The target was a C2H2-type domain-containing protein.

Target sequence: MGVAYNLTCKRCSYNQNVFLGIGFRYMYLTDILEWYEEPIGKERLREFSKDEITKHVCYHGLYLCNECKFLLNAVYLHLESHSDIYTNRYNCPRCSGVMPAKPIDDEIEAVALACPDCGHANLVCRSYMDWD

Starting minibinder sequence: GYRATIYDEDKDYMLRVQENVKQQFPAEIELRKNTKKGKNVYLLYLFAAKNSPQEIADRAVKQ

Folding the sequences together gives this model.
């Protein structure tokens, strides 16, 4: 279901825990609405929840800033009905640049990620927890 | 409820994680030896109702 990873730099003190994938509380819109906090997406969740045919994709992902290479671990939320589509978007918390529309696609352990702090070494990725 | 499985190759570290978990979560706890991705590891199973993945990780993996 989900996996937690630790990302560390061999060269500097960068150290980040990231949580990727989908847990039990991501299965239904009513559950997502209970814990989802960002106001715009929360209102869109309320609107889409009134439509029984709404489809959703919701998971924890890792966004890579194209500008400064900051790594943001955050929720991807996509809502789709017959008449409307909503996908949440982020700005980079470090440089304010617009984050990509989707998180890094998959296989975090296979992706070469440069250290966001020093930029001179790839991060070491180590899994340590499965979660659901 | 929510479930988590924490793992590491270091037995002494995992014994400390087990003690931290016992103090913080009303969970069934079992420490086992097994394999993950071709490595021998110690696994701690727990149930943690209503705790987020981040909350479990923050509380369970601290020294």
């Amino acid at each position: 279901m989900g996996v937690a990873y630790n990302l560390t730099c061999k060269r500097c003190s960068y150290n980040q825990n990231v949580f990727l994938g989908i847990g039990f509380r991501y299965m239904y819109l009513t559950d997502i609405l209970e814990w989802y906090e960002e106001p715009i997406g929360k209102e869109r969740l309320r609107e889409f929840s009134k439509d029984e045919i709404t489809k959703h994709v919701c998971y924890h992902g890792l966004y890579l800033c194209n500008e400064c290479k900051f790594l943001l671990n955050a929720v991807y939320l996509h809502l789709e009905s017959h008449s409307d589509i909503y996908t949440n978007r982020y700005n980079c918390p470090r440089c304010s640049g617009v984050m990509p529309a989707k998180p890094i696609d998959d296989e975090i352990e296979a992706v070469a990620l440069a250290c966001p702090d020093c930029g001179h070494a790839n991060l070491v990725c180590r899994s340590y927890m499965d979660w659901d | 409820g929510y479930r988590a499985t924490i793992y590491d190759e270091d037995k002494d570290y995992m014994l400390r994680v087990q003690e931290n978990v016992k103090q913080q979560f009303p969970a069934e706890i079992e420490l086992r030896k097994n394999t993950k991705k071709g490595k021998n590891v110690y696994l701690l199973y727990l149930f943690a109702a209503k705790n987020s993945p981040q909350e479990i990780a923050d509380r369970a993996v601290k020294q």

All structures and effects on binding described here were computed, not measured in a laboratory.

The first trial made Ala57→Ser in the binder's second helix, where alanine lay against the target's Phe19, Tyr128 and Met129. Against the starting design, the variant won on predicted affinity and became the template, the design on which further edits were made. Serine stayed against Phe19, left Met129 and hydrogen-bonded to Tyr128. Its hydroxyl probably helped by adding a polar bond with little extra bulk.

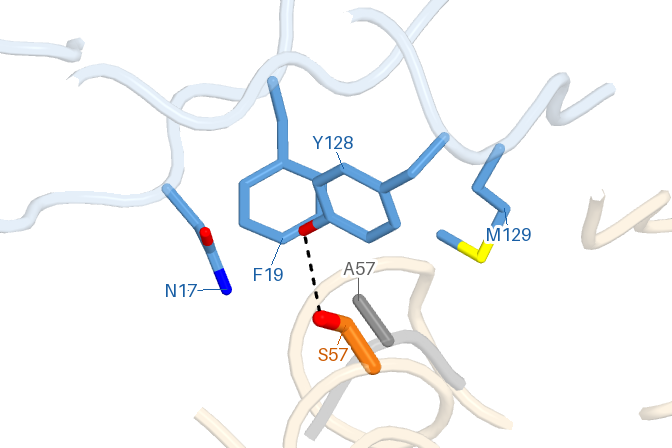
Ala57→Ser, with the old side chain in gray, the new one in orange, and target Asn17, Phe19, Tyr128 and Met129 in blue. Each close-up shows one of several predicted models, with close polar atoms joined by dashes; a bond that most other predictions lack is treated as absent in the text.

Tyr7→Val replaced a residue in the binder's first strand that lay across target residues Ser127 to Asp130 and hydrogen-bonded to Ser127 and Asp130. Predicted binding was impaired, and the template stood. Valine kept only the backbone bond to target Tyr128, and the salt bridges from binder Lys36 and Lys37 to target Asp130 and Glu109 disappeared. It was probably too short to cover the same surface.

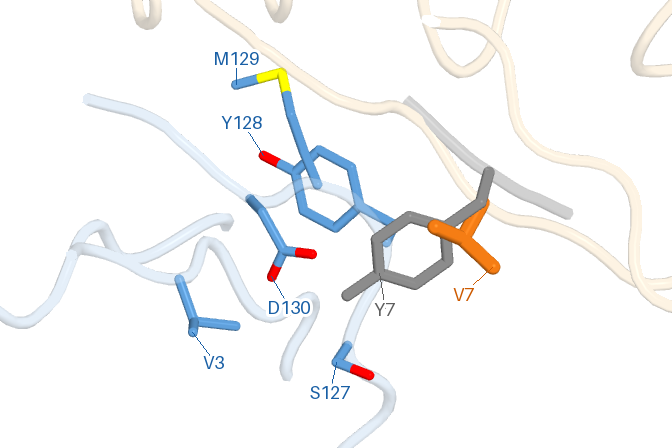
Tyr7→Val beside target Val3 and Ser127 to Asp130.

Ser57→Asn changed the serine that touched target Phe19 and bonded to Tyr128. The edit left modelled binding essentially as it was, so serine stayed. Asparagine made the same contacts, although binder Pro53 lost touch with Phe19. An amide could apparently stand in for the hydroxyl.

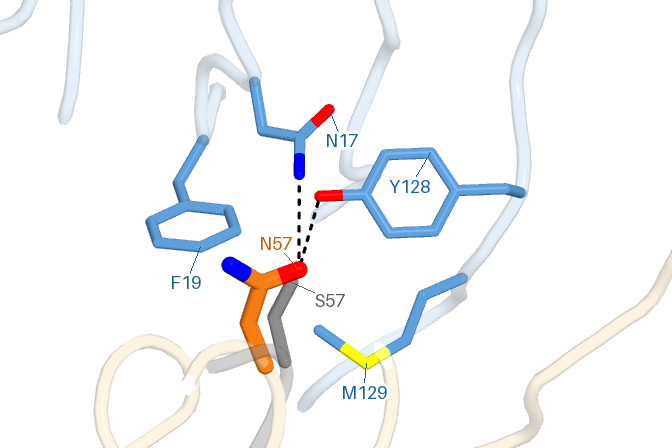
Ser57→Asn among target Asn17, Phe19, Tyr128 and Met129.

Arg3→Tyr altered a first-strand residue whose backbone paired with that of target Asp132. Binding was expected to stay level with the template, and the edit was not kept. Tyrosine made the same hydrogen bond, which, being a main-chain contact, presumably depended little on the side chain.

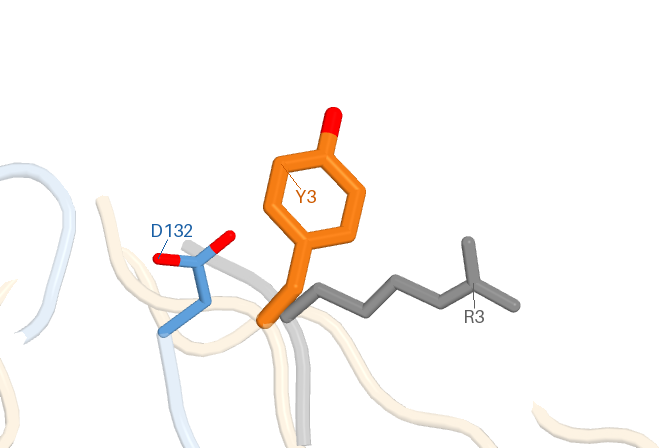
Arg3→Tyr beside target Asp132.

Arg3→His put a smaller ring at the same position opposite target Asp132. The variant tied with the template on predicted affinity, and arginine remained. Histidine preserved the pairing and added a further backbone hydrogen bond to Asp132, apparently of little value.

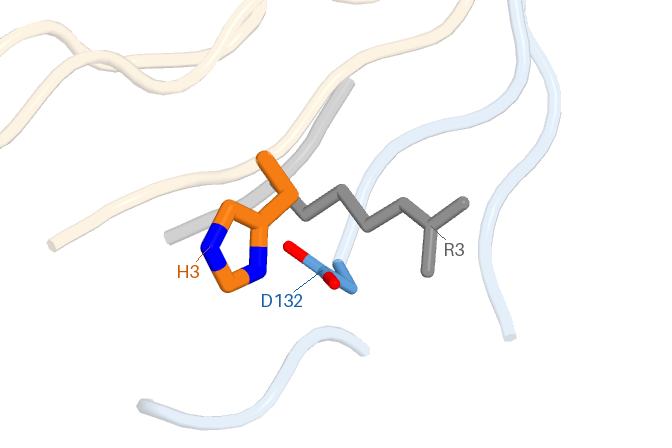
Arg3→His next to target Asp132.

Tyr7→Ile exchanged the ring covering target Ser127 to Asp130 for a branched aliphatic group. Modelled binding was impaired, so tyrosine stayed. Isoleucine held only the backbone bond to target Tyr128. Binder Lys36 and Lys37 again lost their salt bridges, while binder Tyr2 gained a hydrogen bond to target Arg25. As with valine, hydrophobicity seemed no substitute for a broad, flat ring with a polar group.

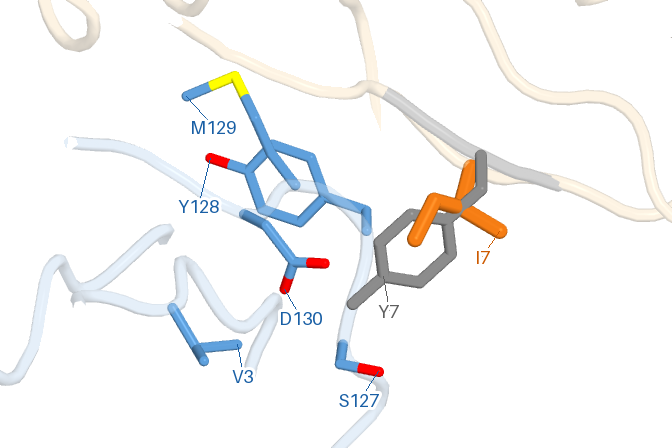
Tyr7→Ile beside target Val3 and Ser127 to Asp130.

Pro53→Lys changed a second-helix residue that rested on target Phe19 and Trp131. The edit reduced predicted binding and was dropped. Lysine touched both rings and also reached target His60, so the contacts alone did not explain the loss. A flexible, charged chain may have suited this aromatic patch less well than compact, rigid proline.

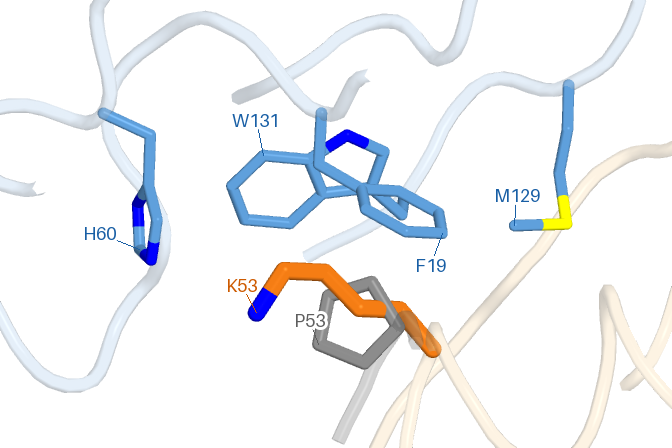
Pro53→Lys among target Phe19, His60, Met129 and Trp131.

Arg3→Ile placed a β-branched residue, a type common in strands, where arginine paired with target Asp132. Binding was expected to remain level, and the template was unchanged. Isoleucine kept the pairing and, like histidine, added a backbone hydrogen bond to Asp132. Ties among such different side chains suggested that this position worked mainly through its backbone.

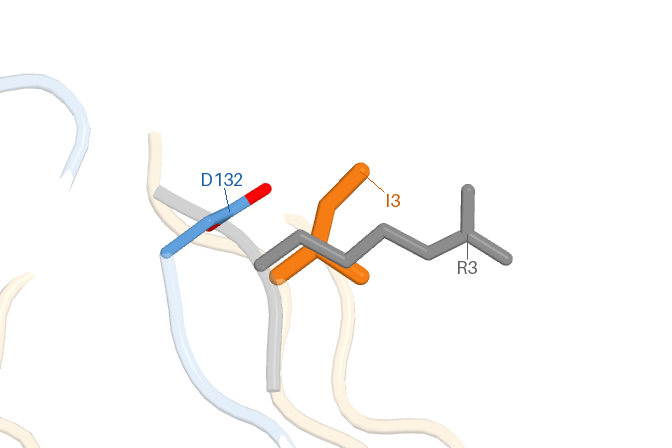
Arg3→Ile opposite target Asp132.

Ser57→Tyr introduced a phenol ring where serine met target Phe19 and bonded to Tyr128. Against the template, the variant lost heavily on predicted affinity and was set aside. Tyrosine lay against target Asn17 and Tyr128, without the Phe19 contact or the hydrogen bond. Elsewhere, binder Tyr2 bonded to target Arg25 and binder Pro53 reached target Met129. The ring probably sat in a way that gave up more than these contacts returned.

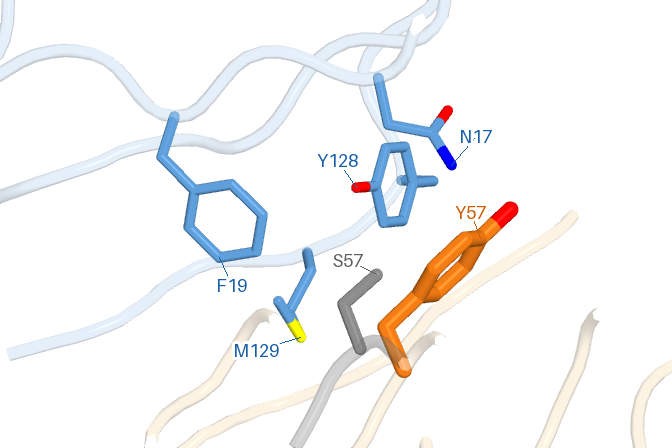
Ser57→Tyr among target Asn17, Phe19, Tyr128 and Met129.

The next trial combined Ala4→Ile in the first strand with Ile56→Val in the second helix. The alanine had rested on target Met129, which the isoleucine only grazed. Predicted binding was improved, and the double variant became the template. Binder Ile4 lay against Met129, while Val56 had no lasting target contact. Binder Ser57 also reached Met129, and Pro53 left target Phe19. Fuller nonpolar packing around the methionine was a plausible cause, but this trial alone could not separate the edits.

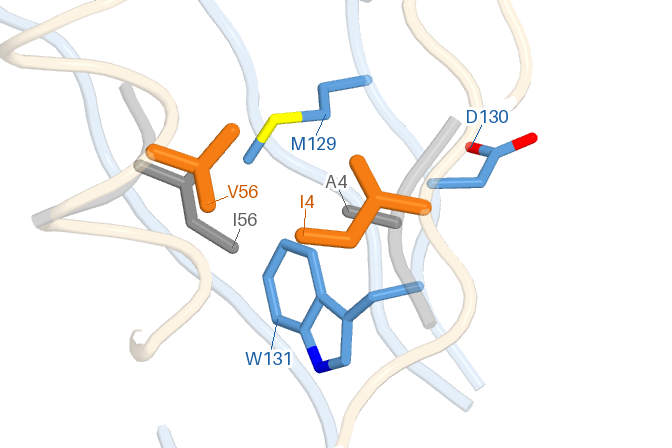
Ala4→Ile and Ile56→Val near target Met129, Asp130 and Trp131.

Tyr7→Trp enlarged the ring that spanned target Ser127 to Asp130 and bonded to both ends of that stretch. The edit left predicted binding about where it was, and tyrosine was retained. Tryptophan covered the same residues, kept the backbone pairing with Tyr128 and bonded to the backbone of Ser127, though not to Asp130. Aromatic coverage therefore seemed to matter more than the exact hydrogen bonds.

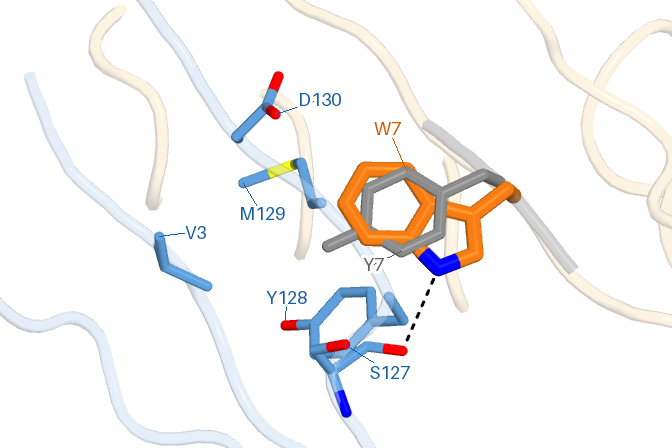
Tyr7→Trp beside target Val3 and Ser127 to Asp130.

Thr5→Arg and Tyr7→Met were made together in the first strand. Threonine had paired with the backbone of target Asp130, and tyrosine had covered Ser127 to Asp130. Binding was expected to fall far below that of the template, and neither edit was kept. The binder could not be placed reliably on the target, so no new contacts could be read. Loss of the ring may have contributed, as with valine and isoleucine, but the arginine's share was unknown.

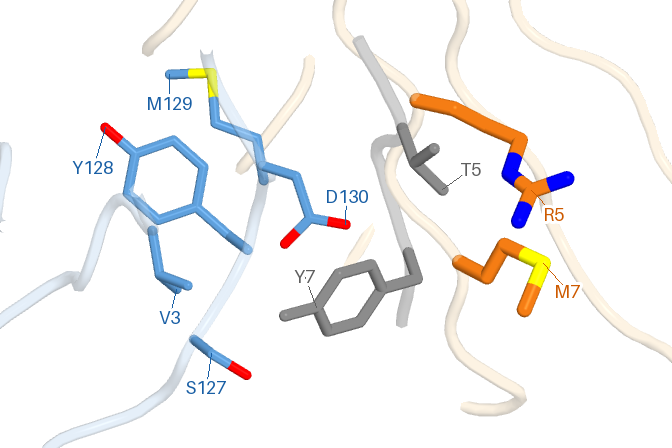
Thr5→Arg and Tyr7→Met with target Val3 and Ser127 to Asp130.

Ser57→Met put a long, flexible side chain where serine touched target Phe19 and Met129 and bonded to Tyr128. The variant lost to the template on predicted affinity and was discarded. Methionine touched the same residues without the hydrogen bond. Binder Tyr7 lost its hold on target Asp130, although binder Tyr2 gained a bond to the backbone of target Phe24. The cost may have come from losing the serine's bond and disturbing Tyr7 together.

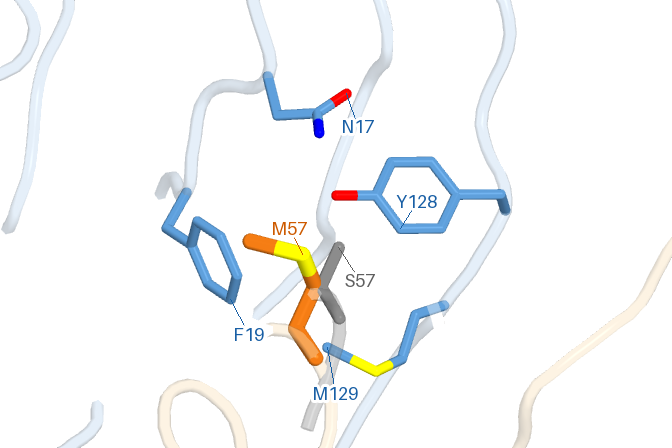
Ser57→Met among target Asn17, Phe19, Tyr128 and Met129.

Thr5→Phe changed only the residue paired with the backbone of target Asp130. Computed binding was preserved, and threonine stayed. Phenylalanine kept the pairing and leaned on Asp130, while binder Arg3 formed a salt bridge with target Asp132. A nonpolar ring probably had little to gain against a charged aspartate.

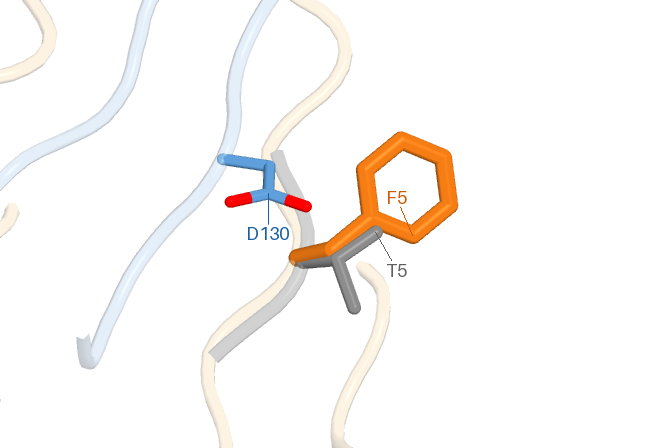
Thr5→Phe beside target Asp130.

Ile6→Arg was paired with Lys62→Tyr. The first-strand isoleucine had rested on target Met129, whereas the loop lysine had no consistent partner on the target. The edits sharply reduced predicted binding, and both were dropped. No dependable bound arrangement emerged. A charge placed against the nonpolar methionine was a likely problem, although neither edit was tested alone.

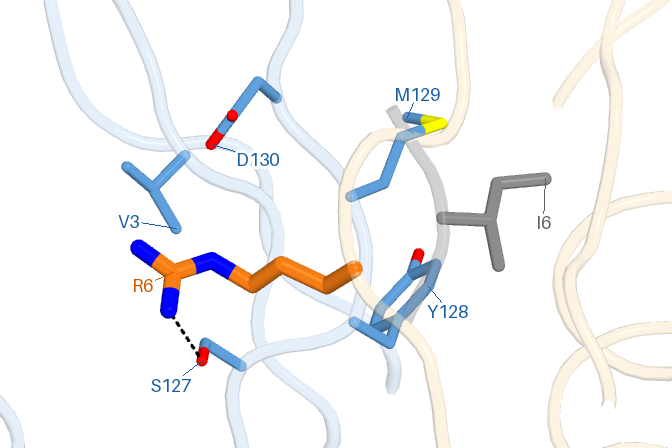
Ile6→Arg with target Val3 and Ser127 to Asp130.

Ser57→Trp brought the largest side chain to the site where serine met target Phe19, Tyr128 and Met129. Binding was expected to stay level with the template, which kept serine. Tryptophan touched the same residues without the hydrogen bond, and binder Val61 left Tyr128. Salt bridges appeared from binder Arg3 to target Asp132 and from binder Lys50 to target Glu34, perhaps offsetting those losses. Bulk alone evidently did not decide the outcome at this position.

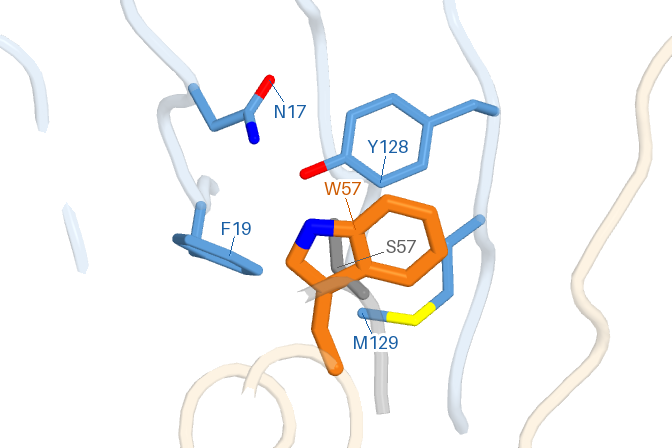
Ser57→Trp among target Asn17, Phe19, Tyr128 and Met129.

Val56→Ile restored the starting residue at a helix position where valine made no lasting target contact. The variant won on predicted affinity and became the template. Isoleucine made no such contact either, binder Lys36 and Lys37 lost their salt bridges, and binder Ser57 left target Met129. The contacts thus did not explain the gain, which may have come from better helix stability or packing within the binder. The result also pointed to Ala4→Ile as the useful half of the earlier pair.

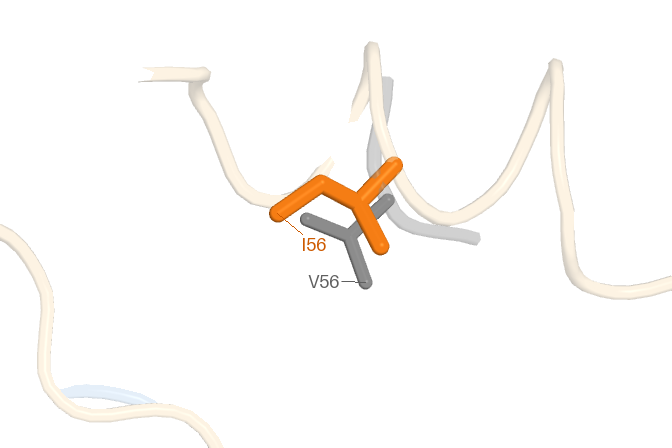
Val56→Ile, with no target residue near enough to be drawn.

Ser57→Leu set a branched, nonpolar side chain where serine touched target Phe19 and bonded to Tyr128. Predicted binding was severely impaired, and serine stayed. Leucine lay against target Phe19, Tyr128 and Met129 with no hydrogen bond. Binder Tyr7 lost its grip on target Asp130, as it had with methionine at 57, and binder Tyr2 left target Phe24. Accommodating leucine probably unsettled the binder's first strand.

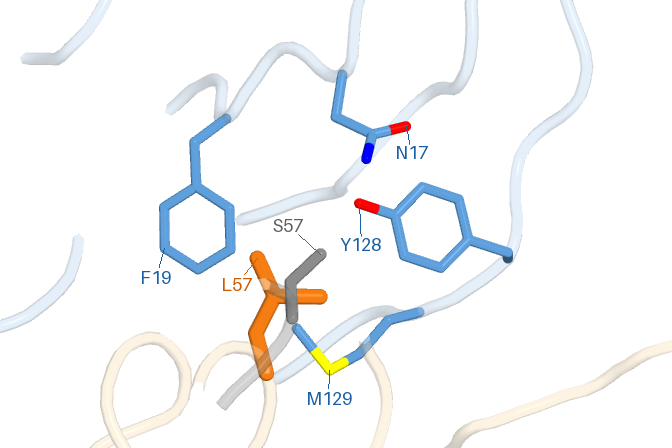
Ser57→Leu among target Asn17, Phe19, Tyr128 and Met129.

Asn34→Gly removed a side chain in the binder's second strand that had no regular contact with the target. The edit left modelled binding much as it was and was not carried forward. Glycine also stayed clear of the target. The salt bridges of binder Lys36 and Lys37 returned, as did the contact between binder Ser57 and target Met129, suggesting that these interactions counted for little.

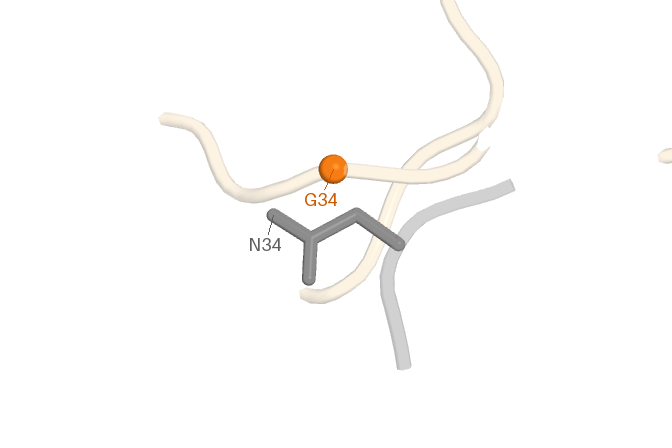
Asn34→Gly, with no target residue close enough to appear.

The best design overall was the template left by Val56→Ile. It differed from the start only by Ala4→Ile and Ala57→Ser, and its predicted binding was far better, with a confidently modelled interface.

Final sequence: GYRITIYDEDKDYMLRVQENVKQQFPAEIELRKNTKKGKNVYLLYLFAAKNSPQEISDRAVKQ

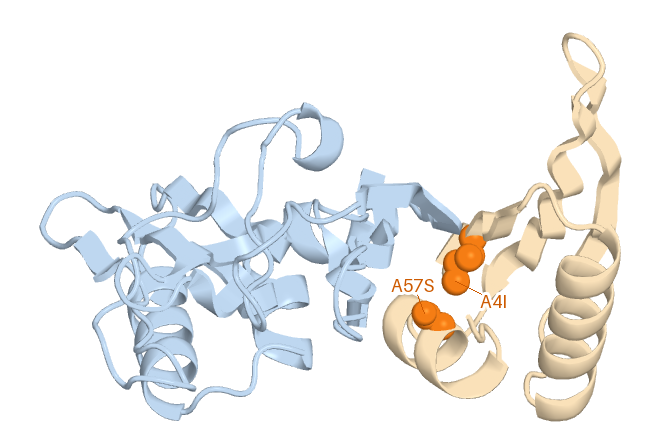
The whole final complex, with the target in pale blue, the binder in pale orange, and the changed side chains, Ile4 and Ser57, as orange spheres.

The predictions favored a binder whose first strand paired with the target's C-terminal segment, with backbone bonds from binder positions 3, 5 and 7 to target Asp132, Asp130 and Tyr128. Position 3 accepted every side chain tried, and position 5 took phenylalanine as readily as threonine. Position 7 called for a large aromatic residue, tyrosine or tryptophan, across target Ser127 to Asp130. Isoleucines at binder positions 4 and 6 supplied nonpolar packing on target Met129. Binder Asp8 formed a salt bridge with target Arg126, though it was never varied.

In the binder's second helix, the predictions favored proline at 53 against target Trp131, isoleucine over valine at 56, and a small polar residue at 57, serine or asparagine, that touched target Phe19 and hydrogen-bonded to Tyr128. Tryptophan was tolerated at 57 but brought no gain. The choices to avoid were leucine, tyrosine or methionine at 57, valine or isoleucine at 7, and lysine at 53, along with the pairs Thr5→Arg with Tyr7→Met and Ile6→Arg with Lys62→Tyr. Extra salt bridges around this core were not a reliable route to better predicted binding.